Designing a minibinder against the ribonuclease P protein

The target is the ribonuclease P protein component from Bacillales.

Target sequence: MKRTYRLRNRRDFASVFKYGKSTANRYFVLYVLNKREEGSVRIGISVSKKVAKRAVDRNRVKRLVKEVVRQWIGQLPDGVDLIIIARKAAVGLNYRQTEQQLVHVFKKARLDVRDSDAPKR

Starting binder sequence: MSEEEIEDFIELFEEMVQAQAEMMLEAPPGPGPGPGRPSPEEVAYIYRFAFRPAMKHALALLKEELEQ

Folding the sequences together gives this model.
């Protein structure tokens, strides 16, 4: 079974940036495009050279974000494209801090996700 | 707007432009076969394309903060 969680091509990115709704906190910007179509959620992650000059720093932030999002991907609605942009303040966060700030910005965007501290159902 | 709020807006806008442009430049142009690496003209276009959506989003986010 092939399941695609990654937003991959330029056209799809352009659609999210142009038509999506943005939400932000100090650490992350989150774009949400509800396509009103069938299909799994797709997620793109951007950590730019403006935010961190060294590739090792950008790759660490991207890895932490991927690890956090992997915990919740099954909770996210189908038919939605998301882009997560790290802001400069996100550089240097540890895993727990990254999780806390991602939970915050997702809830602000009305995409409720359970953090690691939430009771299980 | 305070000087600090202006600087935060500028920083947000610049971060959004760069993030959008880099993401677009690193991606293939579509799901099927597409052109190879972008030309200098395509690079310039992608940055210019990023400018308007990033400005709209940064302004919308600022407007929400000021209306709180």

All structures and binding outcomes here are computed predictions, and none has been measured.

1. What does p.Leu12Val + p.Ala19Arg + p.Leu61Ile do to the starting design, the first parent? In the binder's first helix, Leu12 rests on target Arg87, while Ala19 touches target Ile85 and hydrogen-bonds through its backbone to target Ser46. Leu61, in its second helix, lies against target Ser22, Thr23 and Ala24. Result: The variant scores far below the parent, with no reliable placement on the target. Arginine may be too large for position 19, though its effect is not isolated.

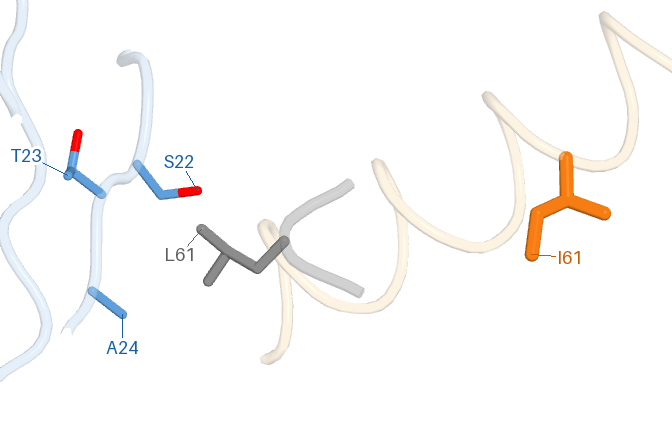
Mutation p.Leu61Ile on the parent's pose near target Ser22, Thr23 and Ala24, with the old side chain gray, the new one orange and target residues blue. Each close-up shows one of several predicted models, with close polar atoms joined by dashes; a bond that most other predictions lack is treated as absent in the text.

2. How does p.Leu12Ser + p.Leu61Phe fare, replacing the same leucines beside target Arg87 and Ser22 to Ala24? Result: It is predicted to bind far worse, and its pose is uncertain. Serine may give up useful nonpolar contact, or phenylalanine may fit poorly against the target strand.

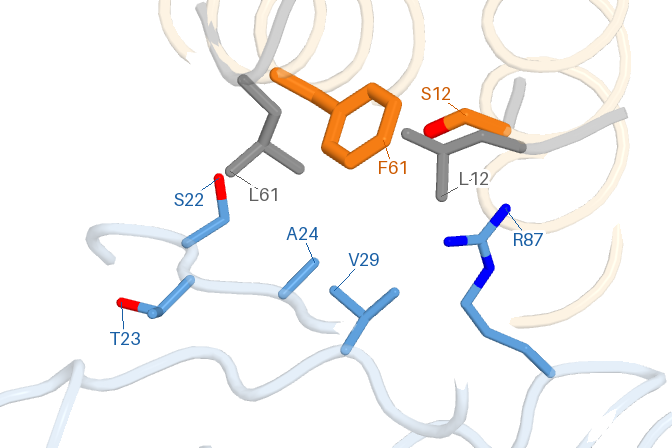
Mutations p.Leu12Ser + p.Leu61Phe on the parent's pose, near target Arg87 and Ser22 to Ala24.

3. What happens with p.Ala27Trp + p.Pro31Tyr in the binder's loop? Ala27 contacts target Asn9, Arg10 and Phe13, with a backbone hydrogen bond to Arg10, while Pro31 grazes target Asn9. Result: This variant scores below the parent. The tryptophan touches only target Arg10, the tyrosine finds no steady partner, and binder Ala19 loses its bond to target Ser46. A bulkier loop may disturb the neighboring helix.

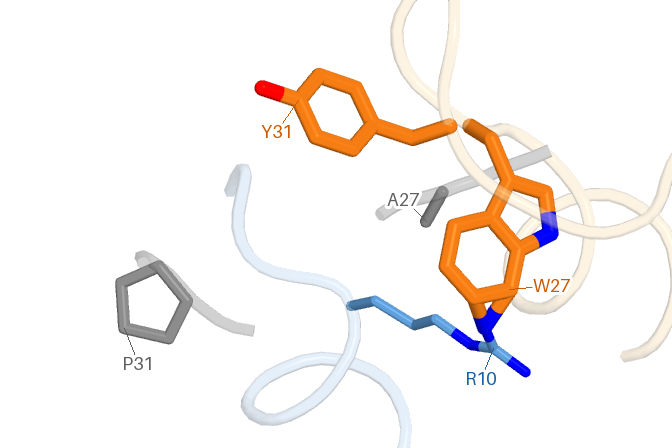
Mutations p.Ala27Trp + p.Pro31Tyr with target Arg10, the parent overlaid on the new pose.

4. What follows from p.Glu14Ser + p.Met23Asn + p.His57Tyr? Binder Glu14 forms a salt bridge with target Lys50, and Met23 sits among target Phe13, Phe17, Gly44, Ile45, Ser46 and Ile83. Binder His57 touches target Lys21, Ser22 and Tyr31, hydrogen-bonding to Ser22 and the Phe17 backbone. Result: Predicted binding is far worse, with no dependable pose. Polar asparagine probably suits the methionine's greasy pocket badly, but any of the mutations could contribute.

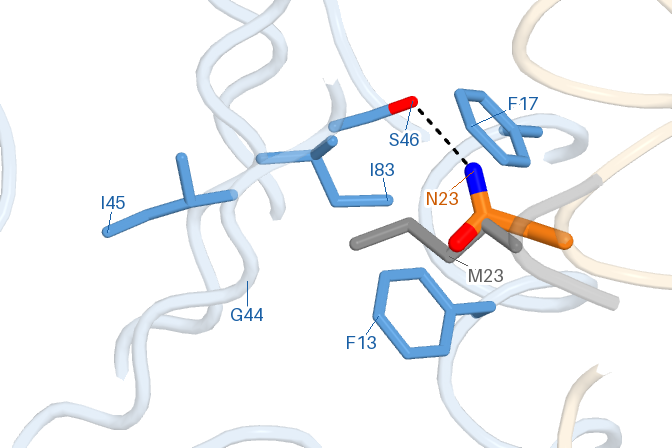
Mutation p.Met23Asn among target Phe13, Phe17, Ile45 and Ile83.

5. What does p.Ala19Val do alone, where alanine meets target Ser46 and Ile85? Result: The variant is predicted to bind worse. Valine still touches target Ile85 but loses the backbone bond to Ser46, although binder Glu22 gains a hydrogen bond to target Ser48. The branched side chain plausibly holds the helix away from the strand.

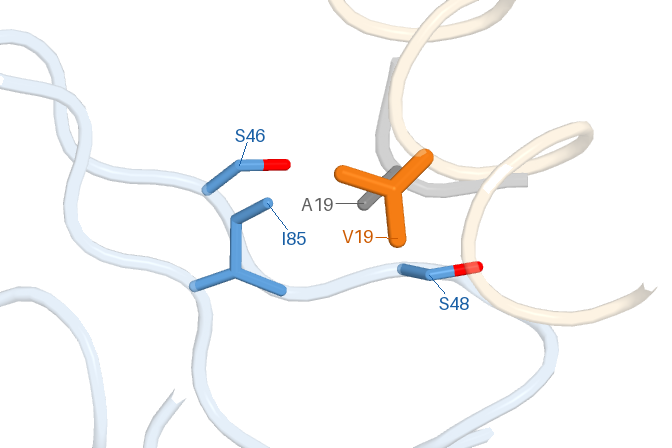
Mutation p.Ala19Val beside target Ser46, Ser48 and Ile85.

6. How about p.Ala19Gly + p.Met24Leu + p.Pro28Leu? Binder Ala19 meets target Ser46 and Ile85, and Met24, in the same helix, touches target Arg10, Phe13 and Ala14. The backbones of Met24 and loop residue Pro28 both hydrogen-bond to target Arg10. Result: It scores above the parent and replaces it. Gly19 keeps the bond to target Ser46, Leu24 covers target Phe13, Ala14 and Phe17, and Leu28 leans on target Arg10, though neither leucine keeps the backbone bond. Closer approach at glycine or better hydrophobic packing could explain the gain.

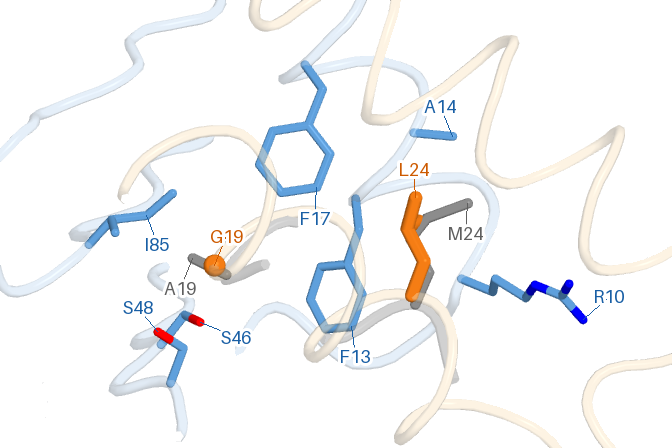
Mutations p.Ala19Gly + p.Met24Leu with target Phe13, Ala14, Phe17 and Ser46.

7. Where does p.Gly19Val + p.Met23Thr + p.Ala27Trp lead? Binder Gly19 bonds to target Ser46, Met23 fills the pocket by target Phe13 and Phe17, and Ala27 touches target Arg10 and Phe13. Result: The variant falls far below the parent and cannot be placed reliably. The valine and tryptophan both appeared in earlier setbacks, and threonine is probably too short and polar to replace methionine.

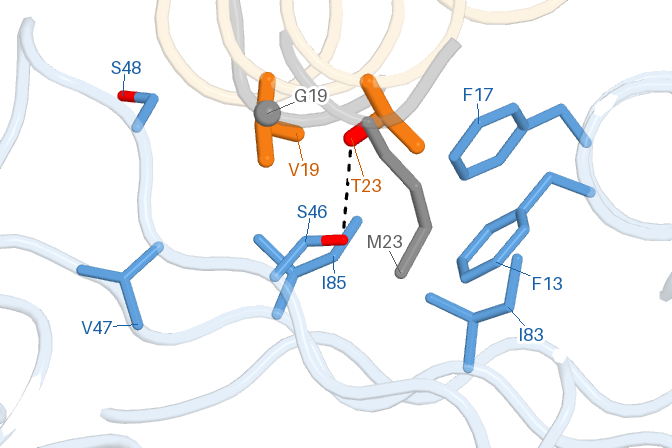
Mutations p.Gly19Val + p.Met23Thr near target Phe13, Phe17, Ser46 and Ile85.

8. What is the effect of p.Pro53Arg, where the second helix touches target Phe17 and Lys18? Result: It is predicted to bind better and becomes the parent. Arginine keeps both partners, binder Phe49 reaches target Phe17, and binder Arg48 no longer sits near the like charge of target Lys18. Proline strains helices, so its removal may matter more than the added charge.

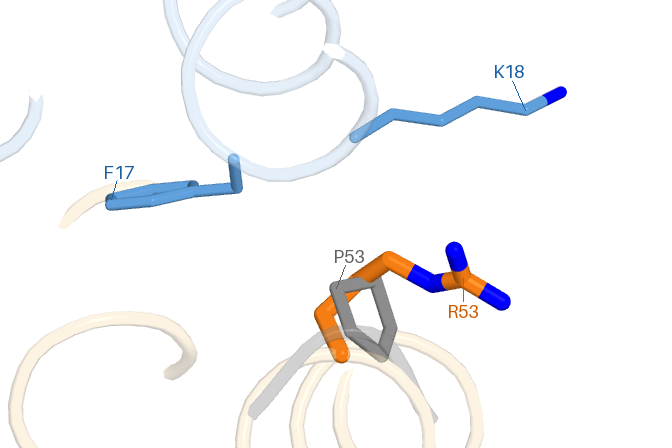
Mutation p.Pro53Arg against target Phe17 and Lys18.

9. How does p.Lys56Arg + p.Leu61Glu compare? In the second helix, Lys56 has no lasting target contact and Leu61 rests on target Thr23. Result: It scores below the parent. Neither new residue holds a contact, and binder His57 loses its bond to target Phe17 and its packing against Lys21 and Tyr31. This end of the helix seems to loosen.

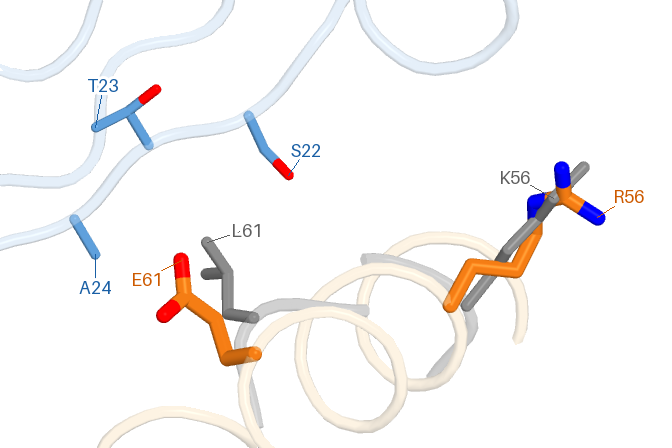
Mutations p.Lys56Arg + p.Leu61Glu with target Ser22, Thr23 and Ala24.

10. What comes of p.Gln20Ala + p.Ala60Arg? Gln20, in the first helix, touches target Phe17 and hydrogen-bonds to target Tyr31, while Ala60, in the second, has no steady partner. Result: Predicted binding is better, making this the new parent. Ala20 retains contact with target Phe17, and Arg60 hydrogen-bonds to the side chain and backbone of target Ser22. Either less polar bulk beside the aromatic ring or arginine's longer reach could be responsible.

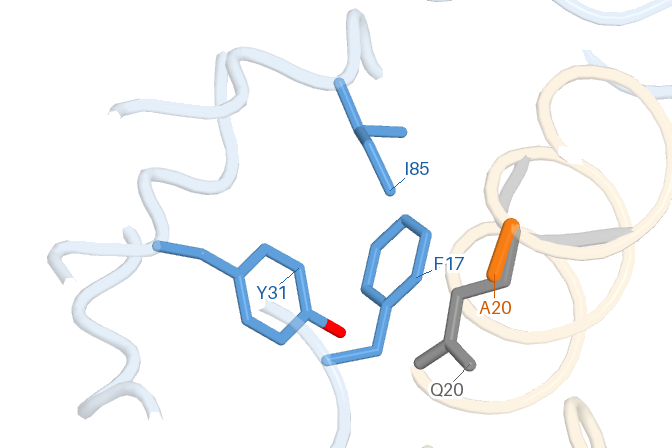
Mutation p.Gln20Ala near target Phe17, Tyr31 and Ile85.

11. What does p.Leu61Glu do by itself, now that the leucine only brushes target Ser22, Thr23 and Ala24? Result: The variant is predicted to bind worse. Glutamate makes no steady contact, and binder His57 loses its bond to target Phe17 and its contact with Tyr31. Even a lightly touching leucine may help seat the histidine one turn away.

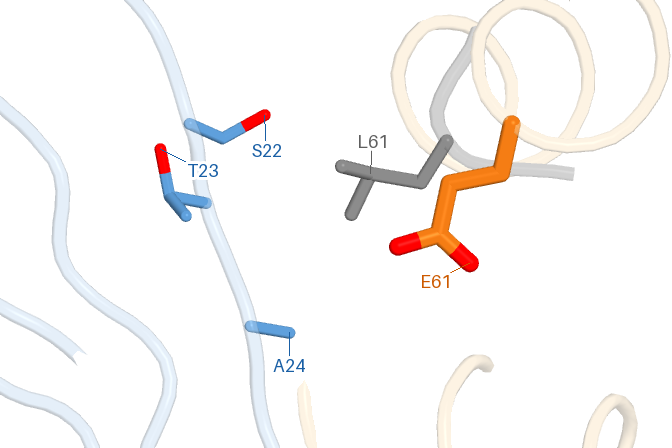
Mutation p.Leu61Glu beside target Ser22, Thr23 and Ala24.

12. And p.Glu15Tyr? This first-helix glutamate lies against target Arg87, forms a salt bridge with it and hydrogen-bonds to the backbone of target Lys88. Result: It scores far below the parent, without a trustworthy pose. A bulky, neutral tyrosine probably cannot replace a carboxylate at this positively charged site.

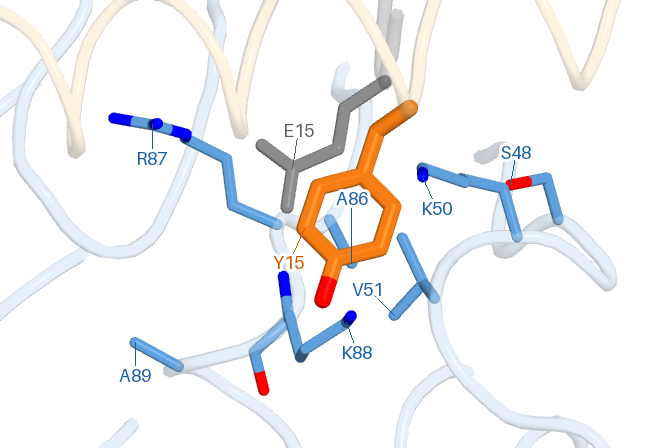
Mutation p.Glu15Tyr on the parent's pose, near target Lys50, Arg87 and Lys88.

13. How does p.Pro33Gly + p.Lys56Arg fare, changing a loop residue and a helix residue that lack steady target contacts? Result: The variant scores level with the parent, which is kept. Neither replacement engages the target, which likely explains the tolerance.

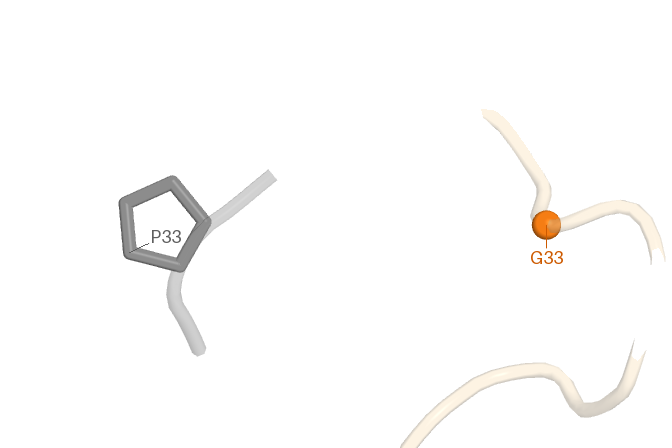
Mutation p.Pro33Gly, the parent overlaid on the new pose, with no target residue close enough to draw.

14. What about p.Pro29Glu + p.Pro31Glu + p.Leu61Glu? In the binder, Pro29 grazes target Arg10, Pro31 has no steady partner, and Leu61 brushes target Ser22 to Ala24. Result: It is predicted to bind worse. Glu29 holds no contact, Glu31 hydrogen-bonds to the backbone of target Arg10, and Glu61 skims target Ala24 and Lys108. Binder His57 suffers the same losses as in variant 11, pointing to p.Leu61Glu as the likely cause.

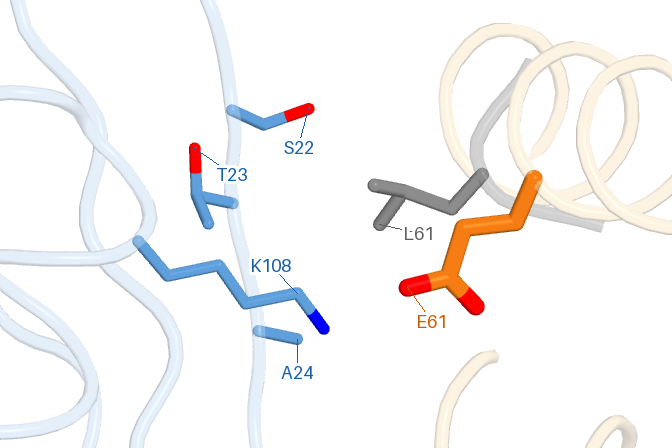
Mutation p.Leu61Glu with target Ser22, Thr23, Ala24 and Lys108.

15. What happens with p.Leu25Gln + p.Pro31Glu + p.Lys56Arg, where none of the old residues steadily touches the target? Result: Predicted binding is about the same, and the parent stays. Binder Glu31 forms a salt bridge with target Arg11, Gln25 grazes target Arg10, and Arg56 remains free. The loop also gains backbone bonds to target Arg10. The cost of ordering a flexible loop may offset these contacts.

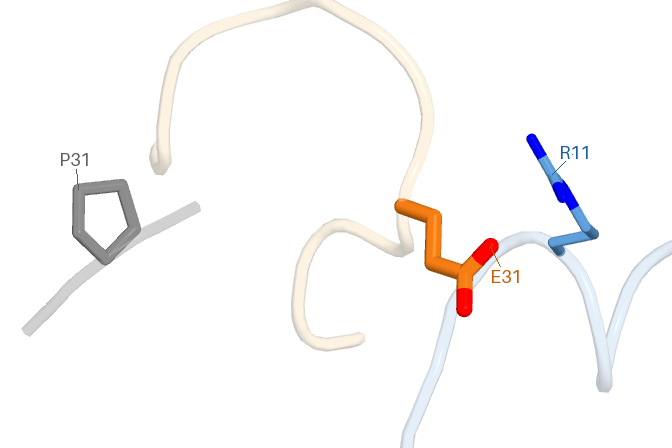
Mutation p.Pro31Glu near target Arg11, the parent overlaid on the new pose.

16. How does p.Arg60Lys compare, given the arginine's hydrogen bonds to target Ser22? Result: It scores about even with the parent and is not adopted. Lysine makes no steady contact, so those bonds appear dispensable and may not explain the gain in variant 10.

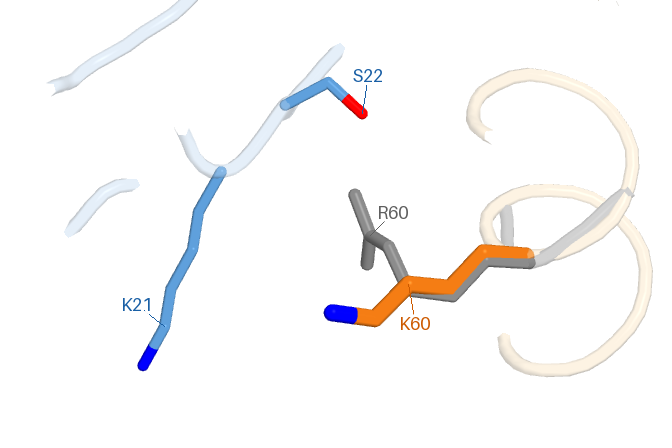
Mutation p.Arg60Lys beside target Lys21 and Ser22.

17. What does p.Gly30Asn + p.Pro31Glu + p.Leu61Glu bring? Neither loop residue has a steady partner, and binder Leu61 lightly meets target Ser22 to Ala24. Result: This variant scores below the parent. The new loop residues stay unengaged, and Glu61 only skims target Ala24. Binder Arg53 leaves target Lys18, and His57 again loses target Phe17 and Tyr31, suggesting the same penalty from Glu61.

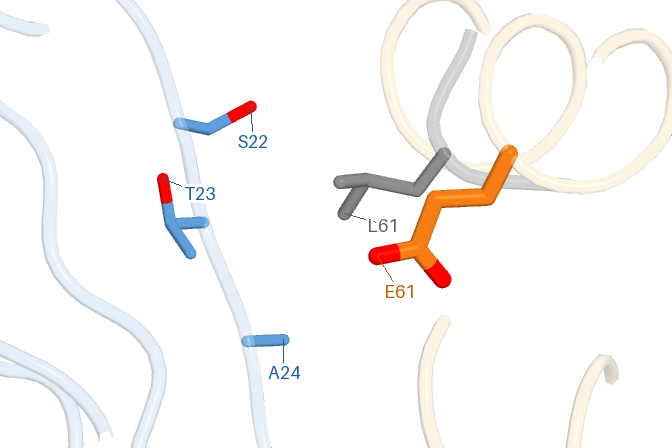
Mutation p.Leu61Glu near target Ser22, Thr23 and Ala24.

18. What does p.Lys56Arg do alone, at a position with no lasting target contact? Result: Predicted binding is essentially unchanged, so the parent remains. Arginine also finds no partner, which supports attributing the decline in variant 9 to p.Leu61Glu.

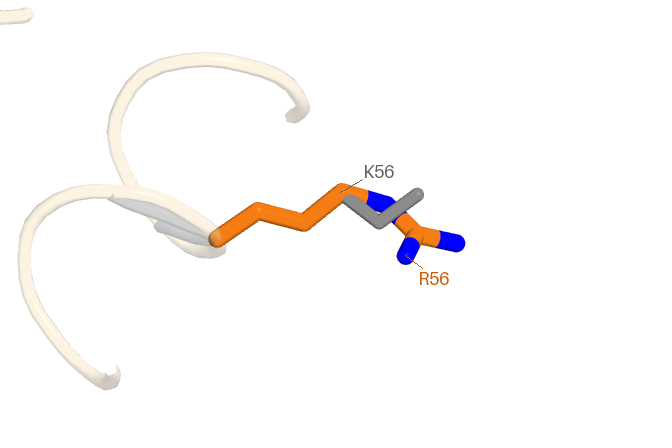
Mutation p.Lys56Arg, with no target residue close enough to draw.

19. How does p.Ser39Thr fare, at a loop serine without a steady target partner? Result: It scores on a par with the parent, which is retained. Threonine is similarly unengaged, so its extra methyl group probably matters little.

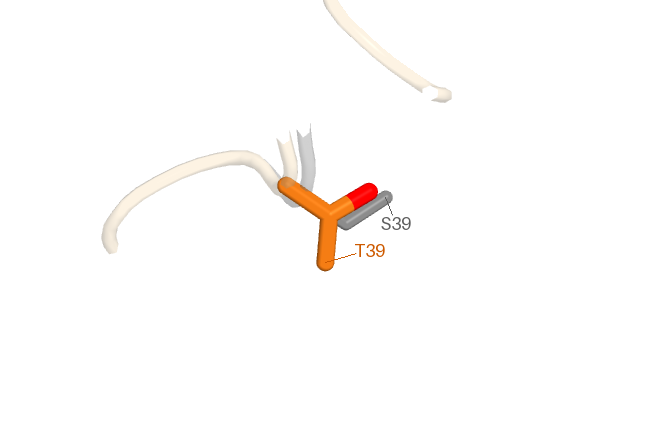
Mutation p.Ser39Thr, with no target residue near enough to show.

The best design is variant 10, which carries p.Ala19Gly + p.Gln20Ala + p.Met24Leu + p.Pro28Leu + p.Pro53Arg + p.Ala60Arg. It is predicted to bind far better than the starting design, with a confidently modelled interface.

Final binder sequence: MSEEEIEDFIELFEEMVQGAAEMLLEALPGPGPGPGRPSPEEVAYIYRFAFRRAMKHALRLLKEELEQ

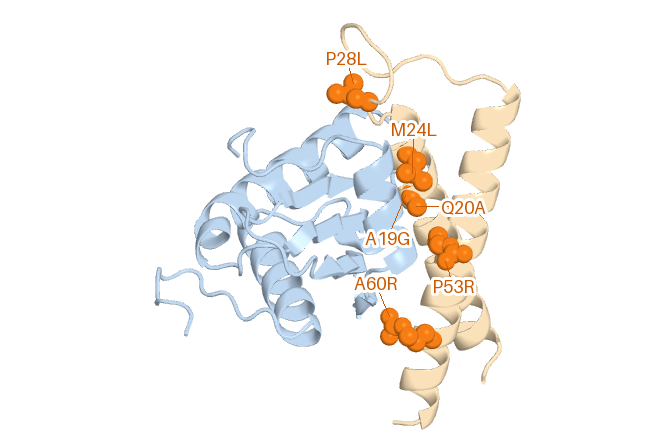
The final complex, with the target pale blue, the binder pale orange and side chains that differ from the start as orange spheres.

The predictions favor a binder with a hydrophobic center and acidic edges. In the first helix, Met23 fills the pocket around target Phe13, Phe17, Ile45 and Ile83, with Leu24 alongside. Small residues flank them: Gly19 bonds through its backbone to target Ser46, Ala20 meets target Phe17, and Ala27 fits by target Arg10 and Phe13. Binder Glu15, Glu14 and Glu42 pair with target Arg87, Lys50 and Arg10 respectively, though only Glu15 is tested alone.

In the second helix, the predictions favor arginine over proline at 53, and retaining His57 against target Ser22 and Tyr31 with leucine at 61. They disfavor valine at binder position 19, tyrosine at 15 and glutamate at 61. Short polar residues at 23 and tryptophan at 27 also look unfavorable, although that evidence comes from combined mutations. Conservative swaps at 39, 56 and 60 make little predicted difference, and extra polar contacts from the loop bring no clear gain.